# Designing an antibody against a Meloidogyne incognita ankyrin repeat protein

The target, an ankyrin repeat protein from Meloidogyne incognita: MDIFMASSIGNYALVEEYILNNNELVNYKNKKGWTPIMYSAQSGNMDVCKLLLDNGANPELTNDVGKNANDLAVYWGHPPFN

The starting antibody Fv, with each chain numbered sequentially: VH: QVQLKESGPGLVAPSQSLSITCTVSGFSLTLYSVNWVRQPPGKGLEWLGMILSGGKTNYNSALKSRLSISKDNSKSQVFLKMNSLHTDDTARYYCARILRRRKSYWGQGTTLTVSS VL: DIQMTQSPASLSASVGETVTITCRASGNIKNNLAWYQQKQGKSPQLLVYYANKLEDGVPSRFSGSGSGTQYSLKINSLQPEDFGSYYCQHLYTPHWTFGGGTKLEIK

The predicted pose of the binder on its target:
Amino acid sequence: MDIFMASSIGNYALVEEYILNNNELVNYKNKKGWTPIMYSAQSGNMDVCKLLLDNGANPELTNDVGKNANDLAVYWGHPPFN
Amino acid sequence: QVQLKESGPGLVAPSQSLSITCTVSGFSLTLYSVNWVRQPPGKGLEWLGMILSGGKTNYNSALKSRLSISKDNSKSQVFLKMNSLHTDDTARYYCARILRRRKSYWGQGTTLTVSS
Amino acid sequence: DIQMTQSPASLSASVGETVTITCRASGNIKNNLAWYQQKQGKSPQLLVYYANKLEDGVPSRFSGSGSGTQYSLKINSLQPEDFGSYYCQHLYTPHWTFGGGTKLEIK
């Protein structure tokens, strides 16, 4: 389990633990350029999105196809946030 | 509105145990961590520990053997227990919601005096 | 554990002066640093978060700076309400320790 999967499935407690122990993870990009908040936004896990924002997530970062967290939320039918 | 309020015994004898309750409102303990901080009279702030939304705890290394933090999410209460009290434990005890990138919220604090 | 060394422990200044308070961390805290003001008998109040971000409602005469292990709080043109105690706190990995504090007194 990593922060990207925890964010995608909405495991709030595990995401909280990851970023507490290493805050640099909050904006870390995986191989596809995705950040944790992109995954939580795509899955509609808005409590996790807020947790990540409260810990310094930048929702304006874009993945390798040019999509940010709000783009992913809207595309998958979730309300935009922040 | 976010609020935190501490309640405790006020006066405790040396070698006894301290129990302080933090009652929170305006936010869920399943979504925010809570920190405990103390301040001896005329001295600085000392971080004691925290309890995460998932229930995991972190404690000040110097006090870890005597500290226990727990909570009851359904009652919106966080509990601080400290064993083997010494007069040096005389302080104002605060609970606080502290975040890296957002405002913090602090209780008014409750005074503990450790005296025979 | 990361330790915070705050200096000076006390400081006397006049209204209108500019003062600087410093905190040194024993390890890199990557800008995870908060500054608090505490008035006599009150709870601490957040001034600055993430080293240099001013909390809403805090006067612009306050500013935070620094990176790595060295951080500063600057107060320009001191006002009567600025006298009190100041603390830094790192919010990197736990434990979230405070600096020893700075008591700012009127000269």
């Amino acid at each position: 389990m990593d922060i990207f999967m925890a964010s995608s499935i909405g495991n709030y407690a595990l995401v909280e633990e990851y970023i507490l122990n290493n805050n640099e993870l909050v904006n870390y990009k995986n191989k596809k350029g995705w950040t944790p908040i992109m995954y939580s936004a795509q899955s509609g896990n808005m409590d996790v999105c807020k947790l990540l924002l409260d810990n310094g997530a930048n929702p304006e970062l874009t993945n390798d196809v040019g999509k940010n967290a709000n783009d992913l939320a809207v595309y998958w039918g979730h309300p935009p946030f922040n | 509105q976010v609020q935190l309020k501490e309640s405790g015994p006020g006066l405790v004898a040396p070698s006894q145990s301290l129990s302080i309750t933090c009652t929170v409102s305006g936010f869920s303990l399943t979504l925010y961590s809570v920190n405990w901080v103390r301040q001896p009279p005329g001295k600085g702030l000392e971080w004691l520990g925290m309890i995460l939304s998932g229930g995991k705890t972190n404690y000040n290394s110097a006090l870890k053997s005597r500290l226990s933090i727990s909570k009851d999410n359904s009652k919106s209460q966080v509990f601080l227990k400290m064993n083997s009290l010494h007069t040096d434990d005389t302080a104002r005890y605060y609970c606080a919601r502290i975040l890296r990138r957002r405002k913090s919220y602090w209780g008014q604090g409750t005074t503990l005096t450790v005296s025979s | 554990d990361i330790q915070m060394t705050q200096s000076p422990a006390s400081l006397s200044a006049s209204v209108g002066e500019t003062v600087t308070i410093t905190c040194r961390a024993s390890g890199n805290i990557k800008n995870n640093l908060a500054w608090y003001q505490q008035k006599q008998g009150k709870s601490p109040q957040l001034l600055v978060y993430y080293a240099n971000k001013l909390e809403d409602g805090v006067p612009s005469r306050f500013s935070g700076s620094g990176s790595g292990t060295q951080y500063s709080l600057k107060i320009n043109s001191l006002q009567p309400e600025d006298f009190g105690s100041y603390y830094c706190q790192h919010l990197y990995t736990p434990h979230w320790t405070f600096g020893g504090g700075t008591k700012l007194e009127i000269k």

None of these binders has been made or tested; all structures and outcomes are computed predictions.

## Heavy CDR3 and its neighbors

Problem: How is heavy arginine 102 to leucine expected to affect binding?

Solution: It likely impairs it badly. Leucine still touches target Asp54 but cannot keep the salt bridge, and heavy Arg101 stops packing against target Asp54 and Asn55. A greasy side chain may suit this polar patch poorly.

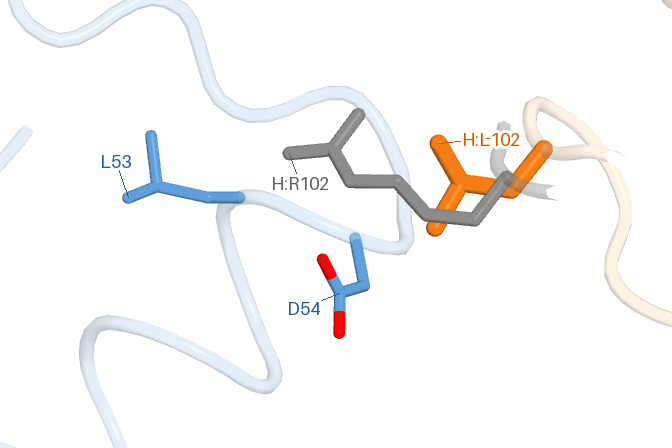
Heavy arginine 102 (gray) to leucine (orange), with target Leu53 and Asp54 in blue. Dashes in these pictures mark polar contacts in a single prediction; some don't hold up in repeat predictions, and the text doesn't count them.

Problem: Does binding drop with heavy leucine 31 to glycine, heavy arginine 100 to phenylalanine and light threonine 93 to arginine?

Solution: Yes, predicted binding drops sharply. Phenylalanine loses heavy Arg100's hydrogen bonds to target Asn55 and the backbone of Ile19 and Leu20, while glycine gives up packing against target Tyr12 and Asp47. New hydrogen bonds elsewhere apparently cannot compensate.

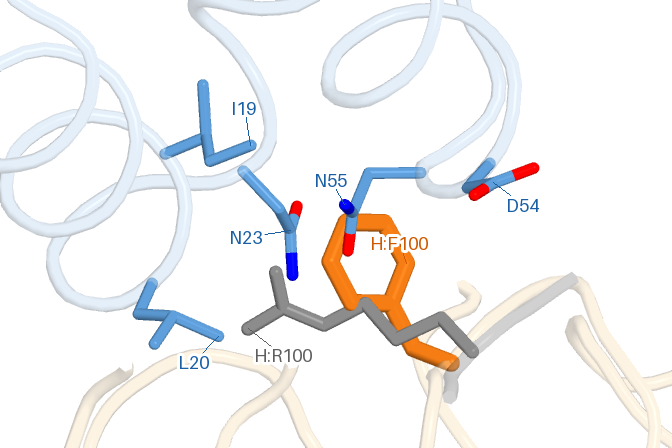
Heavy arginine 100 to phenylalanine, with target Ile19, Leu20, Asn23 and Asn55.

Problem: Should we prioritize heavy methionine 50 to phenylalanine, heavy arginine 100 to valine and light proline 94 to leucine?

Solution: No, predicted binding falls. Valine cannot replace the arginine's hydrogen bonds, and heavy position 50 loses touch with target Leu20, although light Leu94 adds a contact with target Asn21.

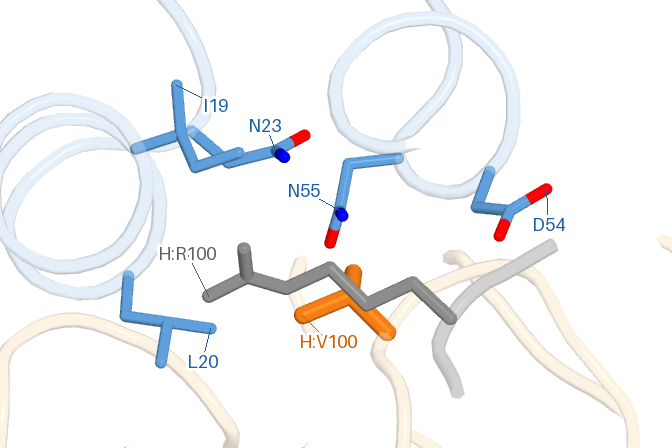
Heavy arginine 100 to valine, with target Ile19, Leu20, Asn23 and Asn55.

## Around the target's Tyr12 to Asn21 helix

Problem: Do heavy glycine 54 to tyrosine, heavy lysine 56 to histidine and light threonine 93 to leucine weaken or strengthen the grip?

Solution: They greatly weaken the predicted grip, and the model cannot place the antibody reliably. Heavy Gly54 lies close to target Ala13 and Glu16, where a ring may not fit. Histidine is also unlikely to keep the lysine's salt bridge to target Glu17.

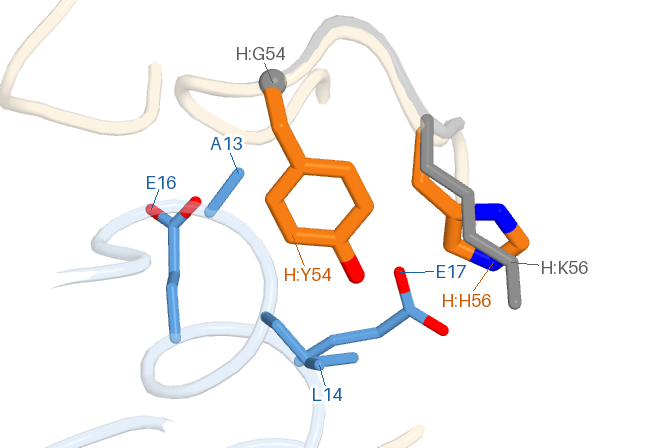
Heavy glycine 54 to tyrosine and lysine 56 to histidine, overlaid on the earlier pose beside target Ala13, Glu16 and Glu17.

Problem: What should we expect from heavy leucine 31 to isoleucine, heavy leucine 99 to threonine and light lysine 30 to arginine?

Solution: Binding is likely much poorer. Isoleucine keeps target Tyr12 but loses Asp47, threonine drops a faint contact with target Asp54, and arginine preserves the salt bridge to target Glu24. These small changes do not explain so large a setback.

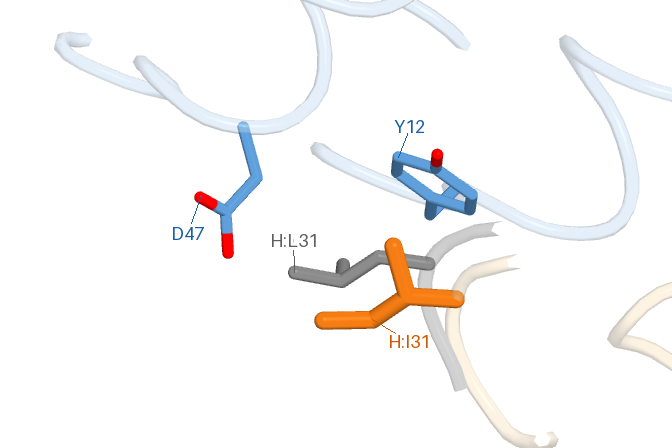
Heavy leucine 31 to isoleucine, with target Tyr12 and Asp47.

Problem: Does binding go down with heavy leucine 52 to methionine, heavy arginine 102 to serine and light threonine 93 to serine?

Solution: No, it is predicted to rise, and all three mutations enter the working design. Flexible methionine trades target Glu16 for Glu17 while staying on Leu20, and heavy Asn58 gains a hydrogen bond to target Asn21. Both serines only graze the target, so the salt bridge to its Asp54 appears dispensable. No single mutation can take the credit.

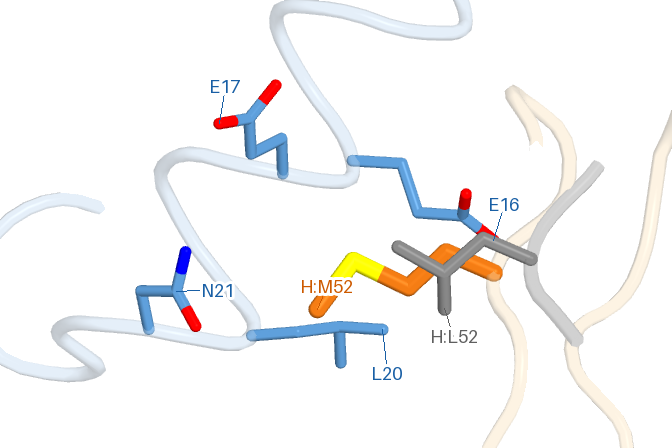
Heavy leucine 52 to methionine, with target Glu16, Glu17, Leu20 and Asn21.

Problem: Are heavy glycine 54 to phenylalanine, heavy asparagine 58 to tryptophan and light lysine 30 to alanine worth prioritizing?

Solution: No, predicted binding falls steeply, with no dependable pose. This step removes the side chains that hydrogen-bond to target Asn21 and pair with target Glu24, and another ring at heavy position 54 may crowd the helix.

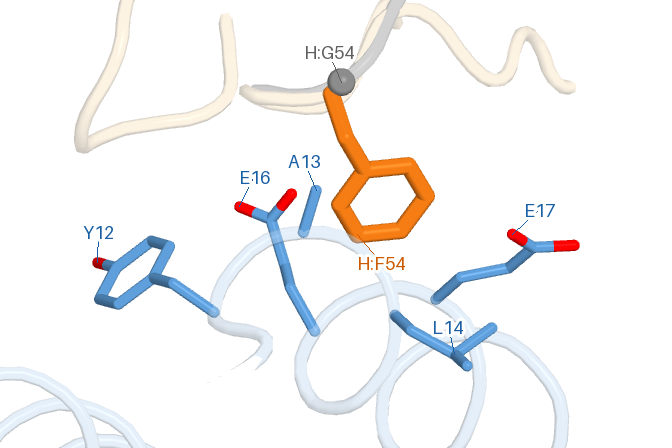
Heavy glycine 54 to phenylalanine, overlaid on the earlier pose beside target Ala13 and Glu16.

## Around target Asp54

Problem: Does heavy leucine 99 to alanine loosen or tighten the grip?

Solution: It tightens the predicted grip and joins the working design. Leucine only brushes target Asp54 and alanine makes no lasting contact, so the contacts do not explain the gain. A smaller side chain may let the loop settle better.

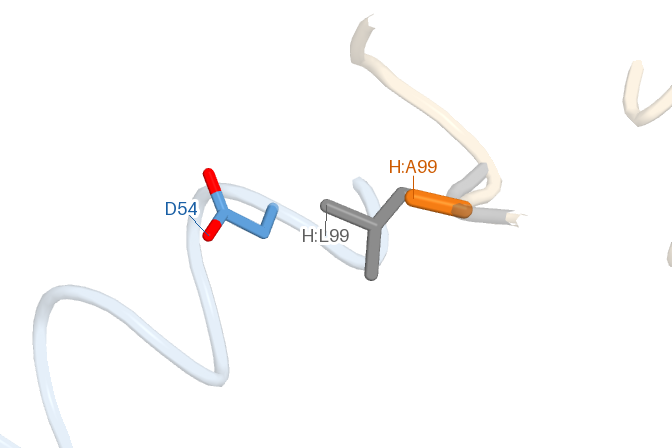
Heavy leucine 99 to alanine, with target Asp54.

Problem: What is the outlook for heavy methionine 52 to phenylalanine, heavy serine 53 to glycine and heavy arginine 101 to tyrosine?

Solution: Binding is likely far weaker than in the working design, and the pose is uncertain. Glycine lacks the hydroxyl that bonds to target Glu16, and the two rigid rings may fit poorly where flexible side chains meet target Leu20 and Asp54.

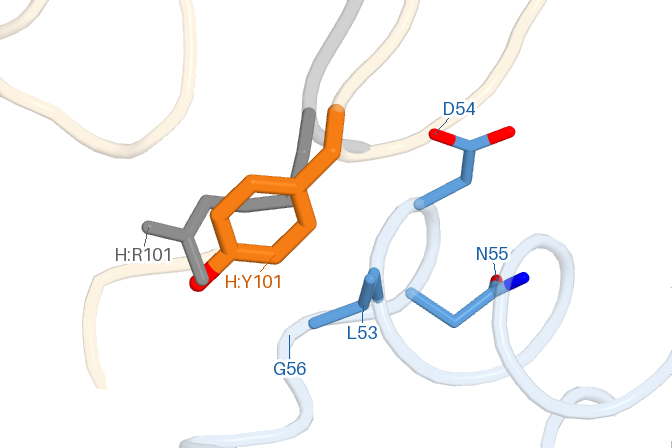
Heavy arginine 101 to tyrosine, overlaid on the earlier pose beside target Leu53 through Gly56.

Problem: Does binding decline with heavy leucine 31 to glutamine, heavy isoleucine 98 to leucine and heavy arginine 101 to asparagine?

Solution: No, predicted binding improves, and the working design takes all three. Asparagine keeps the backbone hydrogen bond with target Asp54 and adds one to the backbone of target Leu53. Glutamine holds on to target Tyr12, heavy Leu98 stays off the target, and light Tyr50 now meets target Gly56. The new bond may help, but this step does not isolate it.

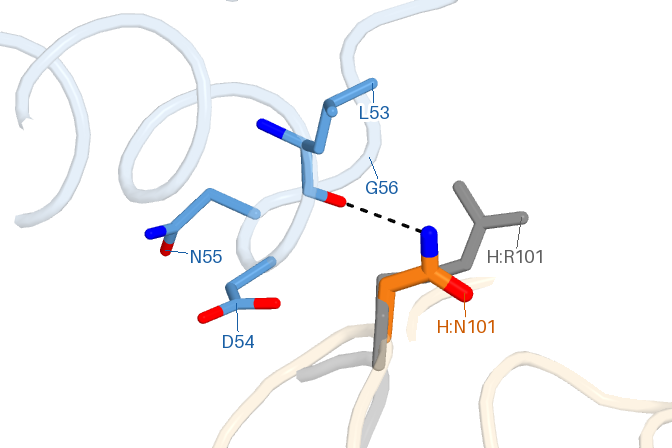
Heavy arginine 101 to asparagine, with target Leu53 through Gly56.

Problem: Should we favor heavy glycine 54 to asparagine, heavy asparagine 101 to aspartate and light asparagine 32 to phenylalanine?

Solution: No, computed binding falls heavily, and no trustworthy pose emerges. Aspartate's side chain cannot donate a hydrogen bond to target Leu53 and may repel target Asp54. Phenylalanine cannot keep light Asn32's bond to target Asn23.

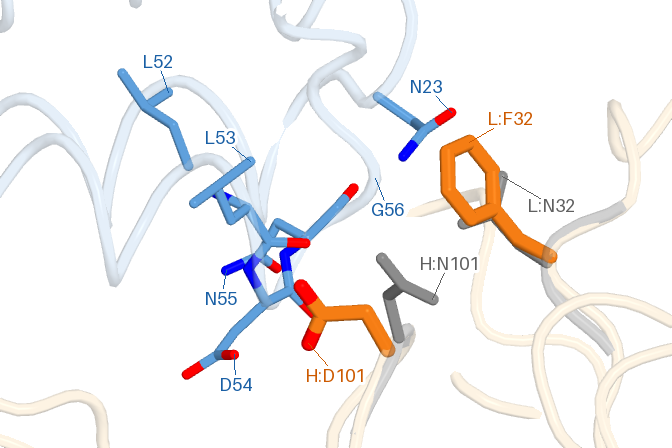
Heavy asparagine 101 to aspartate and light asparagine 32 to phenylalanine, overlaid on the earlier pose beside target Asn23, Leu53 and Asp54.

## Along target Glu16 to Glu24

Problem: Do heavy serine 33 to aspartate, heavy arginine 100 to valine and light proline 94 to phenylalanine strengthen or weaken the hold?

Solution: They severely weaken the predicted hold and leave the pose unresolved. Valine again removes the arginine's hydrogen-bonding group, while aspartate may bring a like charge too near target Glu16.

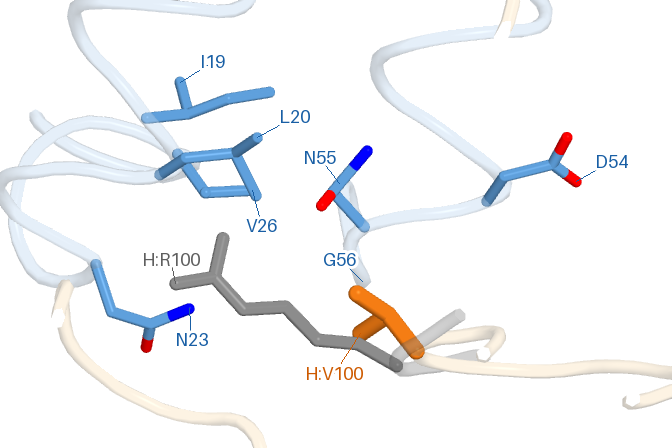
Heavy arginine 100 to valine, overlaid on the earlier pose beside target Ile19, Leu20, Asn23 and Asn55.

Problem: How does heavy serine 53 to histidine compare with the working design?

Solution: Binding is likely much worse, with no reliable placement. Serine nestles against target Tyr12 and bonds to target Glu16 through both backbone and side chain. Histidine is probably too bulky for that arrangement.

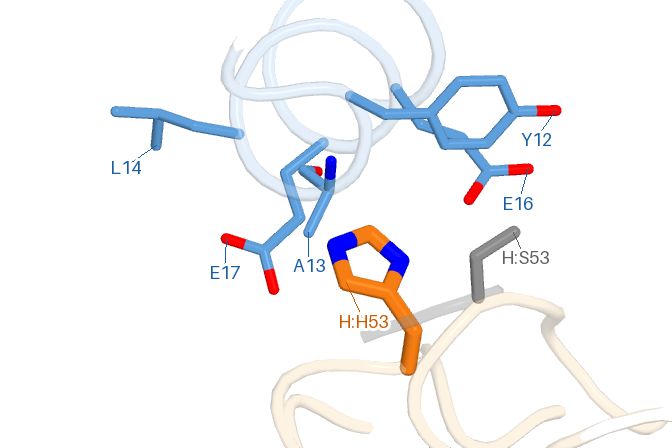
Heavy serine 53 to histidine, with target Tyr12, Ala13 and Glu16.

Problem: Does binding fall with heavy serine 33 to isoleucine, heavy lysine 56 to asparagine and heavy asparagine 101 to glutamine?

Solution: Yes, a large fall is predicted. Isoleucine gains packing against target Glu16 and Leu20, and heavy Asn56 bonds to target Glu17. But glutamine, perhaps one carbon too long, misses the bond to target Leu53, and light Tyr50 leaves target Gly56.

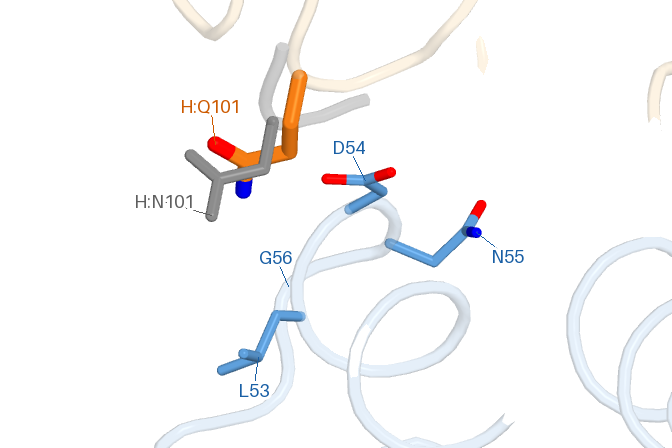
Heavy asparagine 101 to glutamine, with target Leu53 through Gly56.

Problem: Do heavy tyrosine 32 to lysine, light asparagine 32 to glutamine and light serine 93 to asparagine deserve priority?

Solution: No, expected binding falls. Lysine gains a salt bridge to target Asp54, and both light mutations keep their hydrogen bonds to target Asn23. Reduced packing against target Asn23, Glu24 and Gly56 may outweigh the gain.

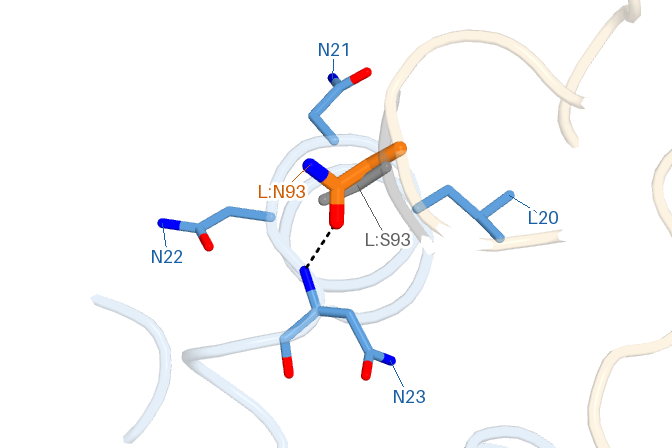
Light serine 93 to asparagine, with target Leu20 through Asn23.

## The whole interface

The best design carries heavy Gln31, Met52, Leu98, Ala99, Asn101 and Ser102 with light Ser93, and is predicted to bind far better than the start.

Its sequence: VH: QVQLKESGPGLVAPSQSLSITCTVSGFSLTQYSVNWVRQPPGKGLEWLGMIMSGGKTNYNSALKSRLSISKDNSKSQVFLKMNSLHTDDTARYYCARLARNSKSYWGQGTTLTVSS VL: DIQMTQSPASLSASVGETVTITCRASGNIKNNLAWYQQKQGKSPQLLVYYANKLEDGVPSRFSGSGSGTQYSLKINSLQPEDFGSYYCQHLYSPHWTFGGGTKLEIK

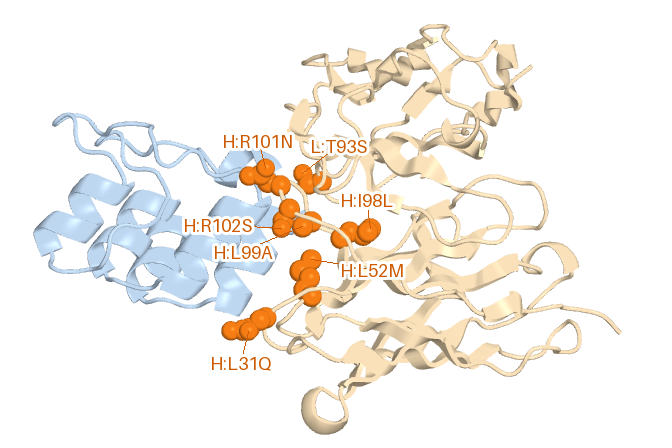
The final complex, with the target pale blue, the binder pale orange and the mutated side chains as orange spheres.

Along the target's Tyr12 to Asn21 helix, the predictions favor a small hydrogen-bonding serine at heavy 53 for target Glu16. Combined mutations also suggest keeping glycine at heavy 54 and a flexible hydrophobic side chain at heavy 52, which joins light Trp96 against target Leu20.

In heavy CDR3, they favor a small alanine at 99. Less directly, they support arginine at 100, bonding to target Ile19 and Asn55, and a short, neutral asparagine at 101 for the backbone of target Leu53. On the light chain, polar Asn32, Tyr92 and Ser93 and positive Lys30 hold target Asn23 and Glu24 in the model.

The clearest things to avoid are histidine at heavy 53 and leucine at heavy 102, each predicted to be costly alone. Enlarging heavy Gly54, making heavy 100 hydrophobic and placing acids near target Glu16 or Asp54 also look unfavorable, though each appears only alongside other mutations.